# Trials on a minibinder against AseR

The target is the bacterial HTH-type transcriptional repressor AseR.

Target sequence: MDELLSLFKALSDETRLRIVKLLENGELCVCHLVAAVNMSQPKVSFHLKALKEAGLVKDRREGKWMHYRLNESDLFKRLLFLSIADRVTEEEMADDRRRLEAFMASRAEELPDVSAGCCAGA

Starting minibinder: GLEELIRQIIENYYRGNKEAVKELLREIIREEGLEDQFAYDVFMFILPALWDVMKELGYDVDEDMEDMAEYVYNLIREIQ

The predicted pose of the binder on its target:
Amino acid sequence: MDELLSLFKALSDETRLRIVKLLENGELCVCHLVAAVNMSQPKVSFHLKALKEAGLVKDRREGKWMHYRLNESDLFKRLLFLSIADRVTEEEMADDRRRLEAFMASRAEELPDVSAGCCAGA
Amino acid sequence: GLEELIRQIIENYYRGNKEAVKELLREIIREEGLEDQFAYDVFMFILPALWDVMKELGYDVDEDMEDMAEYVYNLIREIQ
Repeated sequence: MDELLSLFKALSDETRLRIVKLLENGELCVCHLVAAVNMSQPKVSFHLKALKEAGLVKDRREGKWMHYRLNESDLFKRLLFLSIADRVTEEEMADDRRRLEAFMASRAEELPDVSAGCCAGA
Repeated sequence: GLEELIRQIIENYYRGNKEAVKELLREIIREEGLEDQFAYDVFMFILPALWDVMKELGYDVDEDMEDMAEYVYNLIREIQ
């Protein structure tokens, strides 16, 4: 019961639901998530810590930057993430997606050859 | 060590003693050899300890820690 309660408490936050939705198609670097959700980096890092502590995301370090992905280790979590993805609409995520696209485009313009920063390859 | 310094940071945060928090952050940076690190790297080193100690002290991390994380990060930027 405690593990399940912890999981739902972590998801009872709009920012964390947006992060889960953004990660639906794979791994993102922390800087992509910061740009998408339009919050300060320390606040986003707090939300990612909360998701990680609940077992909802996994992190890995690449260089000096942290990358995050959904923790699809069991069927319950996979079904939960699919349910969230179904219920959080693309209209609700339109601003997040726009900000993420703008961020990706500006990084490509600034570093057109090879990504020089840790976030460029995501 | 680090846990004790973090506990004092949390105490002084709630007391509104910004200068005490800054001095404690400087002490962590010196003891851990982080003087040449970017503010982000220093913050990411401290964040897990903040989380763990906040929970140990019985605070609701969802209610309190979003603002504390930003507060601590901004002070690290002032130092670095």

All structures and binding outcomes here are predictions from modeled complexes, not measurements.

## Trial 1: Tyr40Lys and Asp41Glu

With Tyr40Lys and Asp41Glu in place, the binder was predicted to fall far short of the starting design, which remained the current lead. On binder helix 3, Tyr40 had rested against target Gln41 and Trp65, while Asp41 only grazed target Lys64. The variant could not be placed reliably, and neither swap could be singled out.

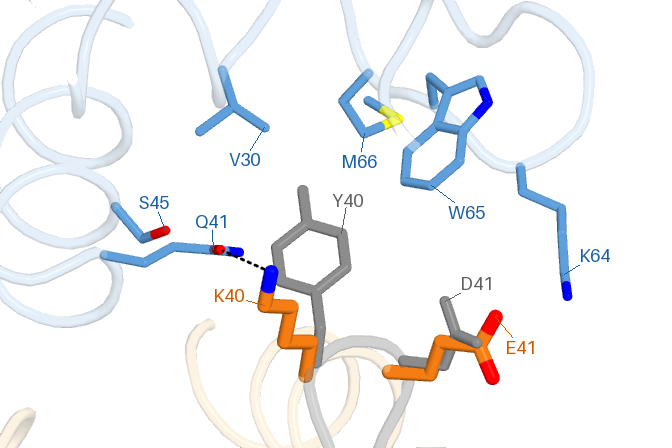
Tyr40Lys and Asp41Glu near target Gln41, Lys64 and Trp65, with old side chains gray, new ones orange and target residues blue. The close-ups each come from a single predicted structure, whose polar contacts are dashed; only those that persist from model to model count as bonds in the text.

## Trial 2: Lys18Glu

Lys18Glu left predicted affinity about unchanged and was not kept. Neither side chain at this helix 2 position consistently reached the target, which probably explains why reversing the charge mattered so little.

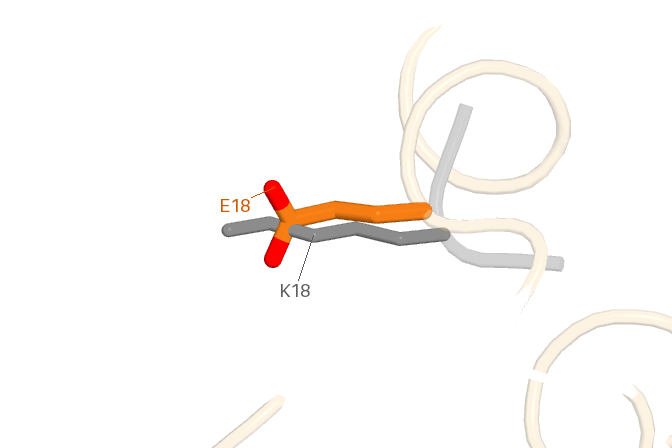
Lys18Glu, with no target residue close enough to draw.

## Trial 3: Phe43Leu and Leu47Val

The change was Phe43Leu with Leu47Val, and the predicted hold was far looser. These helix 3 residues had touched target Pro42 and Ser45, respectively. Shrinking both may have left gaps, but the new arrangement was too uncertain to tell.

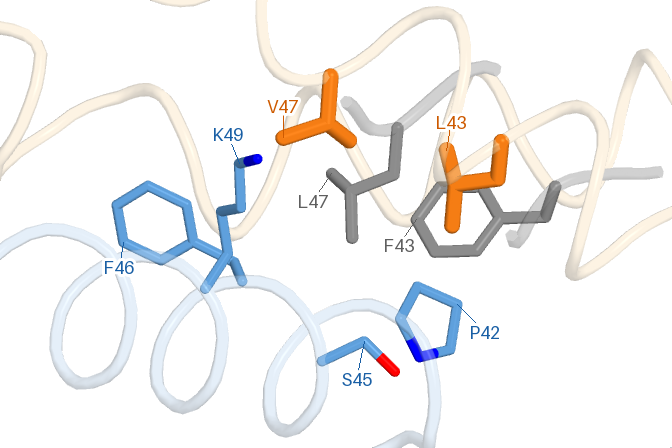
Phe43Leu and Leu47Val near target Pro42, Ser45, Phe46 and Lys49.

## Trial 4: Tyr40Ala and Glu70Asp

Carrying Tyr40Ala and Glu70Asp, the binder badly underperformed the current lead in the predictions. On helix 4, Glu70 had hydrogen-bonded to target Ser40, lain against Pro42 and formed a salt bridge with Lys43. Aspartate has less reach and alanine lacks Tyr40's ring, so either could explain why no dependable complex emerged.

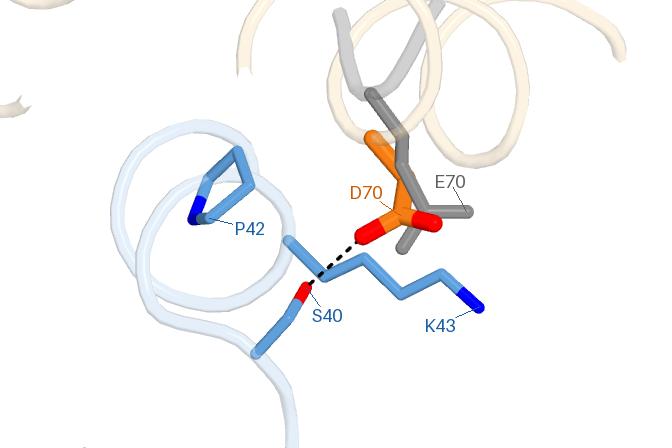
Glu70Asp near target Ser40, Pro42 and Lys43.

## Trial 5: Phe38His and Phe43Val

Phe38His and Phe43Val lowered predicted affinity sharply. The binder's loop residue Phe38 had leaned on target Lys64, and Phe43 on Pro42. Both swaps reduced nonpolar surface, but the variant's placement was uncertain and their effects could not be separated.

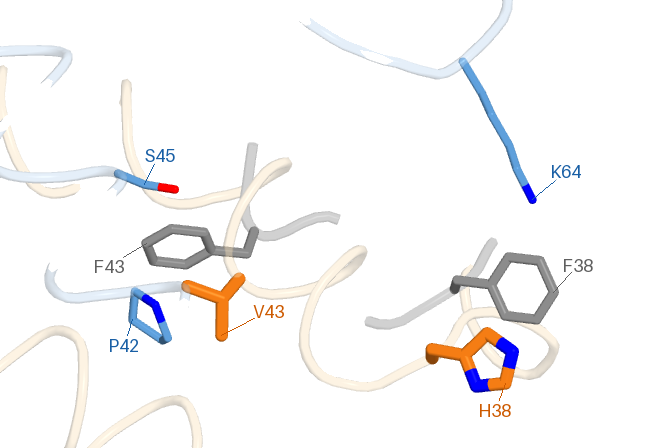
Phe38His and Phe43Val near target Pro42, Ser45 and Lys64.

## Trial 6: Tyr14Phe

After Tyr14Phe, the modeled hold was neither clearly tighter nor looser, and the current lead stood. The swap removed a hydroxyl from helix 1, where neither ring made lasting contact with the target.

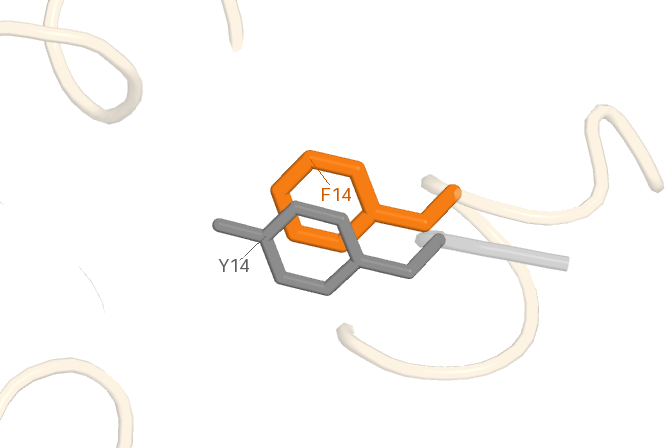
Tyr14Phe, with no target residue near enough to show.

## Trial 7: Phe43Tyr

With Phe43Tyr, the binder was predicted to underperform the current lead. The ring still met target Pro42 and added a hydrogen bond to its backbone, while binder Tyr40 gained one to target Ser45. These gains did not explain the decline, though partly burying a hydroxyl can cost more than its bond repays.

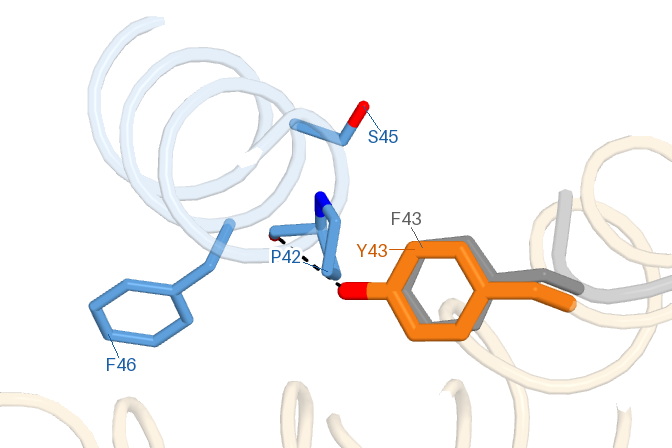
Phe43Tyr beside target Pro42, Ser45 and Phe46.

## Trial 8: Tyr40Trp

Tyr40Trp cut predicted affinity steeply and left the binder's position in doubt. Tyrosine had fitted against target Gln41 and Trp65, and this lone swap suggested that being aromatic was not enough: ring shape or the hydroxyl probably mattered.

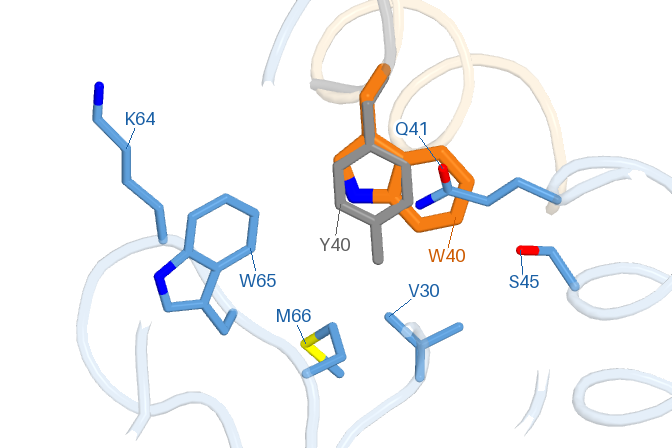
Tyr40Trp near target Gln41, Ser45 and Trp65.

## Trial 9: Pro48Asp and Asp64Tyr

The change was Pro48Asp with Asp64Tyr, and the predicted hold was tighter, making this variant the current lead. On helix 3, Pro48 had only brushed target Lys49, whereas Asp48 formed a salt bridge with it. Binder Tyr40 also gained a hydrogen bond to target Ser45, while position 64 on helix 4 had no regular partner before or after. The new charge pair was a plausible cause, as was removing a proline from a helix, but neither swap was tested alone.

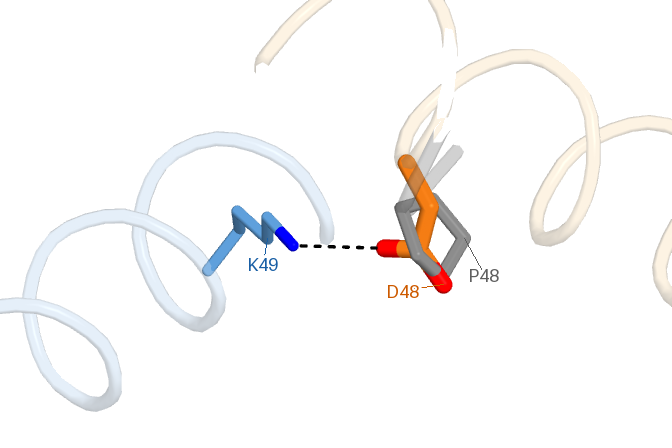
Pro48Asp beside target Lys49.

## Trial 10: Glu70Trp

With Glu70Trp in place, the binder trailed the current lead by a wide predicted margin, and its placement was unreliable. Tryptophan could not reproduce glutamate's salt bridge to target Lys43, and its double ring may have been too bulky beside Ser40 and Pro42.

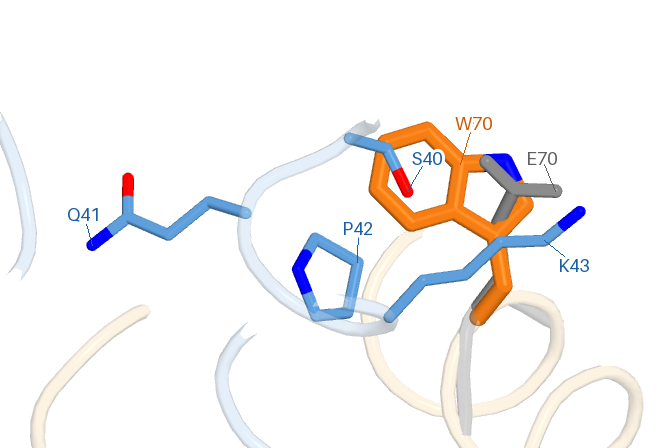
Glu70Trp, laid onto the earlier design's pose, near target Ser40, Pro42 and Lys43.

## Trial 11: Asp62Trp and Glu70Tyr

Asp62Trp and Glu70Tyr greatly lowered predicted affinity. Both helix 4 acids had formed salt bridges, Asp62 with target Arg16 and Glu70 with Lys43. Neutral rings could supply neither, but with no trustworthy complex, each swap's share was unknown.

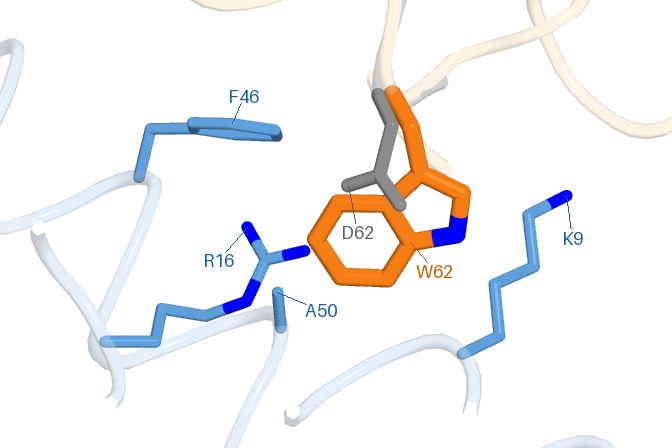
Asp62Trp, overlaid on the earlier design's pose, near target Lys9, Arg16 and Phe46.

## Trial 12: Phe43Trp and Asp62Glu

Following Phe43Trp and Asp62Glu, the computed hold was much looser. Trp43 kept contact with target Pro42 but lost the one Phe43 made with Ser45 in the current lead. Glu62 preserved the Arg16 salt bridge and reached target Lys9. Elsewhere, binder Tyr40 gained contact with target Trp65, and binder Ala69 with Pro42. These contacts did not account for so large a drop, though either bigger side chain may have strained the fit.

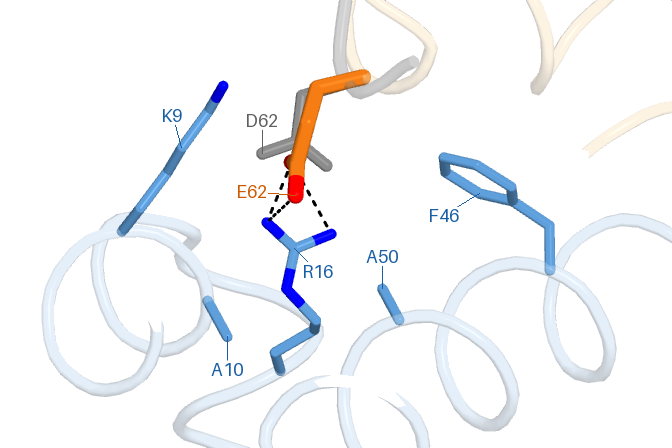
Asp62Glu near target Lys9, Arg16 and Phe46.

## Trial 13: Asp62Tyr

Bearing Asp62Tyr alone, the binder was predicted to fall far behind the current lead, with no convincing placement. A bulky neutral ring replaced the short acid paired with target Arg16, suggesting that charge, compactness or both mattered here.

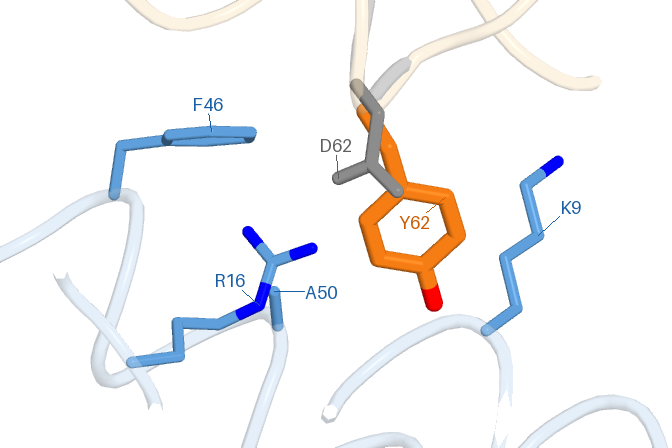
Asp62Tyr, superimposed on the earlier design's pose, near target Lys9, Arg16 and Phe46.

## Trial 14: Leu47Phe

Leu47Phe reduced predicted affinity drastically. Leucine had sat against target Ser45, but the ring met Phe46 and Lys49 instead. Binder Lys55 gained a salt bridge to target Glu53, and binder Ala69 touched Pro42. The larger side chain may have shifted helix 3 into a poorer fit despite these additions.

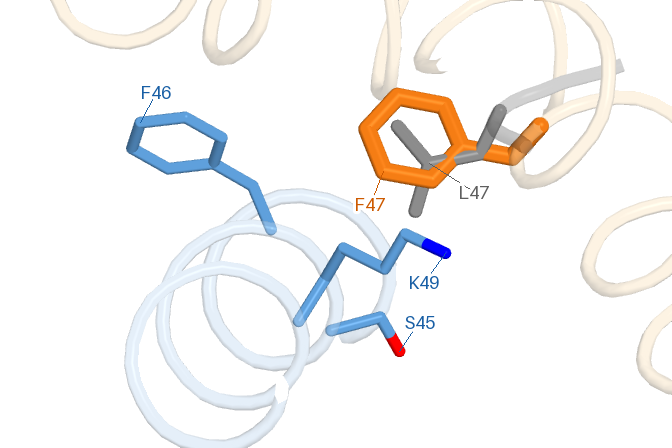
Leu47Phe near target Ser45, Phe46 and Lys49.

## Trial 15: Asp62Glu and Glu66Gln

The change was Asp62Glu with Glu66Gln, and the predicted hold was far looser. On helix 4, Glu66 had lain along target Lys43 and Phe46 and hydrogen-bonded to His47. Neutralizing it could have hurt, as could lengthening Arg16's partner at binder position 62, but the complex was too uncertain to decide.

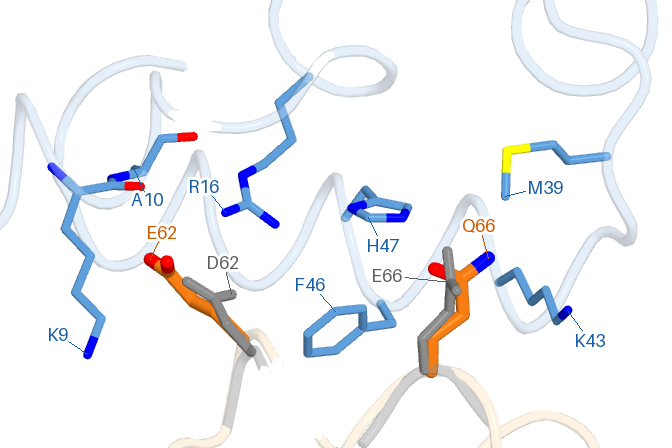
Asp62Glu and Glu66Gln, laid onto the earlier design's pose, near target Arg16, Lys43, Phe46 and His47.

## Trial 16: Asp48Val and Val61Thr

With Asp48Val and Val61Thr, the binder greatly underperformed the current lead in the predictions. Val48 merely skimmed target Lys49, giving up the salt bridge, while Thr61 on helix 4 brushed target Phe46 just as valine had. This supported a role for the acid, although the more polar threonine could also have contributed.

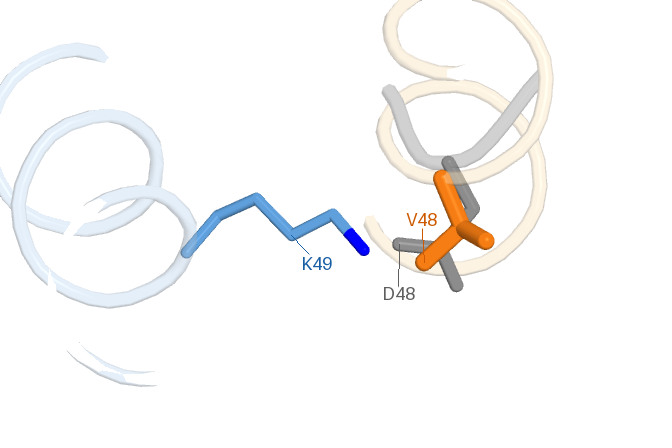
Asp48Val beside target Lys49.

## Trial 17: Met44Leu

Met44Leu raised predicted affinity and was carried into the current lead. On helix 3, methionine had grazed target Ser45, and leucine lightly touched Arg61 and Met66 as well. The branched, less flexible side chain may have fitted better, though such faint contacts offered only a partial explanation.

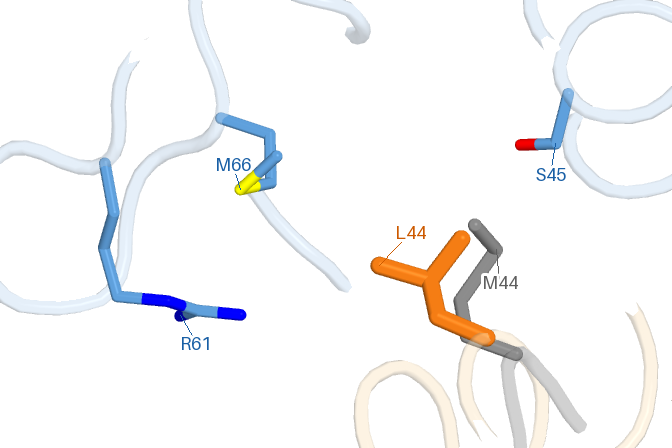
Met44Leu near target Ser45, Arg61 and Met66.

## Trial 18: Phe38Trp and Glu70Tyr

After Phe38Trp and Glu70Tyr, the predicted hold was about the same, and neither swap was kept. Trp38 still leaned on target Lys64. Tyr70 gave up the hydrogen bond and salt bridge but lay across target Ser40, Pro42 and Lys43. Its packing, or the other swap, may have compensated, so an acid at position 70 was not indispensable in this setting.

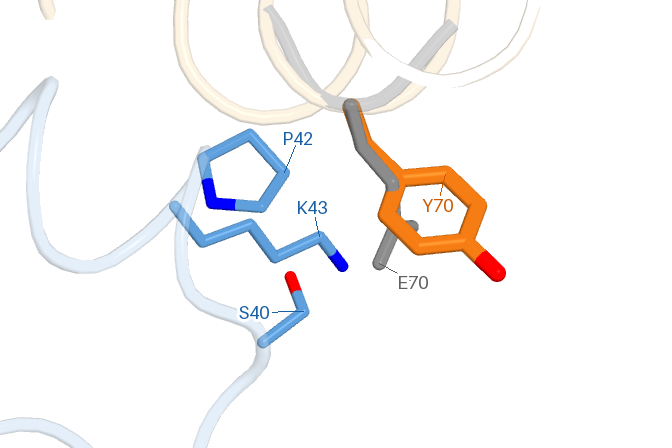
Glu70Tyr beside target Ser40, Pro42 and Lys43.

## Trial 19: Tyr14Phe and Phe38Pro

With Tyr14Phe and Phe38Pro in place, the binder was predicted to outperform the current lead and replaced it. Position 14 still had no consistent partner, and Pro38 lost contact with target Lys64. Meanwhile, binder Val61 settled against target Phe46, and binder Glu66 reached Met39. Tyr14Phe had been neutral in the starting design, hinting that proline helped by stiffening the loop, but it was never tested alone.

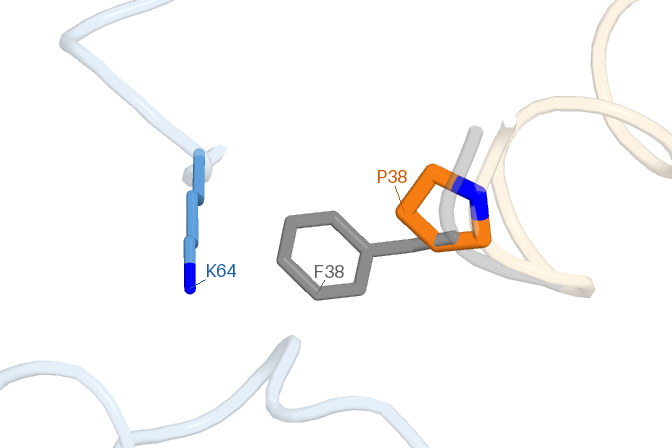
Phe38Pro near target Lys64.

## The resulting design

The best design carried Tyr14Phe, Phe38Pro, Met44Leu, Pro48Asp and Asp64Tyr. It was predicted to bind far better than the start, with a confidently modeled interface.

Final sequence: GLEELIRQIIENYFRGNKEAVKELLREIIREEGLEDQPAYDVFLFILDALWDVMKELGYDVDEYMEDMAEYVYNLIREIQ

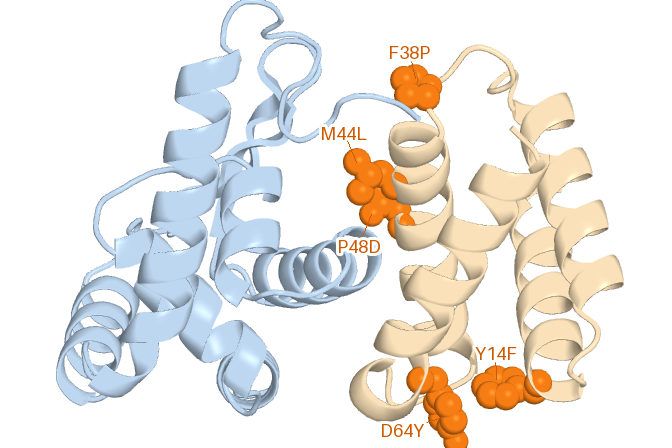
The final complex, with the target pale blue, the binder pale orange and changed side chains as orange spheres.

## What AseR wants from a binder

The predictions favored close packing by binder helices 3 and 4 along the target helix bearing Pro42, Ser45 and Phe46. On helix 3, they preferred Tyr40 against target Gln41 and Ser45, Phe43 over Pro42, and leucine at positions 44 and 47. Binder Trp51 covered target Phe46, Lys49, Ala50 and Glu53, binder Met65 met Phe46, and binder Ala69 and Tyr73 met Pro42, although those four positions were never varied.

Around this core, the predictions favored acids facing the target's positive charges: Asp48 for Lys49, Asp62 for Arg16 and Lys9, and Glu66 for Lys43 and neighboring His47. The final model also paired binder Asp41 with target Arg61, Asp60 with Lys9, and Asp67 and Glu70 with Lys43. Position 70 accepted tyrosine in one combination, and loop position 38 needed no direct contact.

The predictions argued against larger rings at binder positions 40 and 47, a hydroxyl at 43, tyrosine at 62 and tryptophan at 70. Variants that shrank the helix 3 packing residues also fared poorly, though always with paired swaps. Added contacts alone did not ensure better predicted binding, and the fit of each side chain appeared to matter more.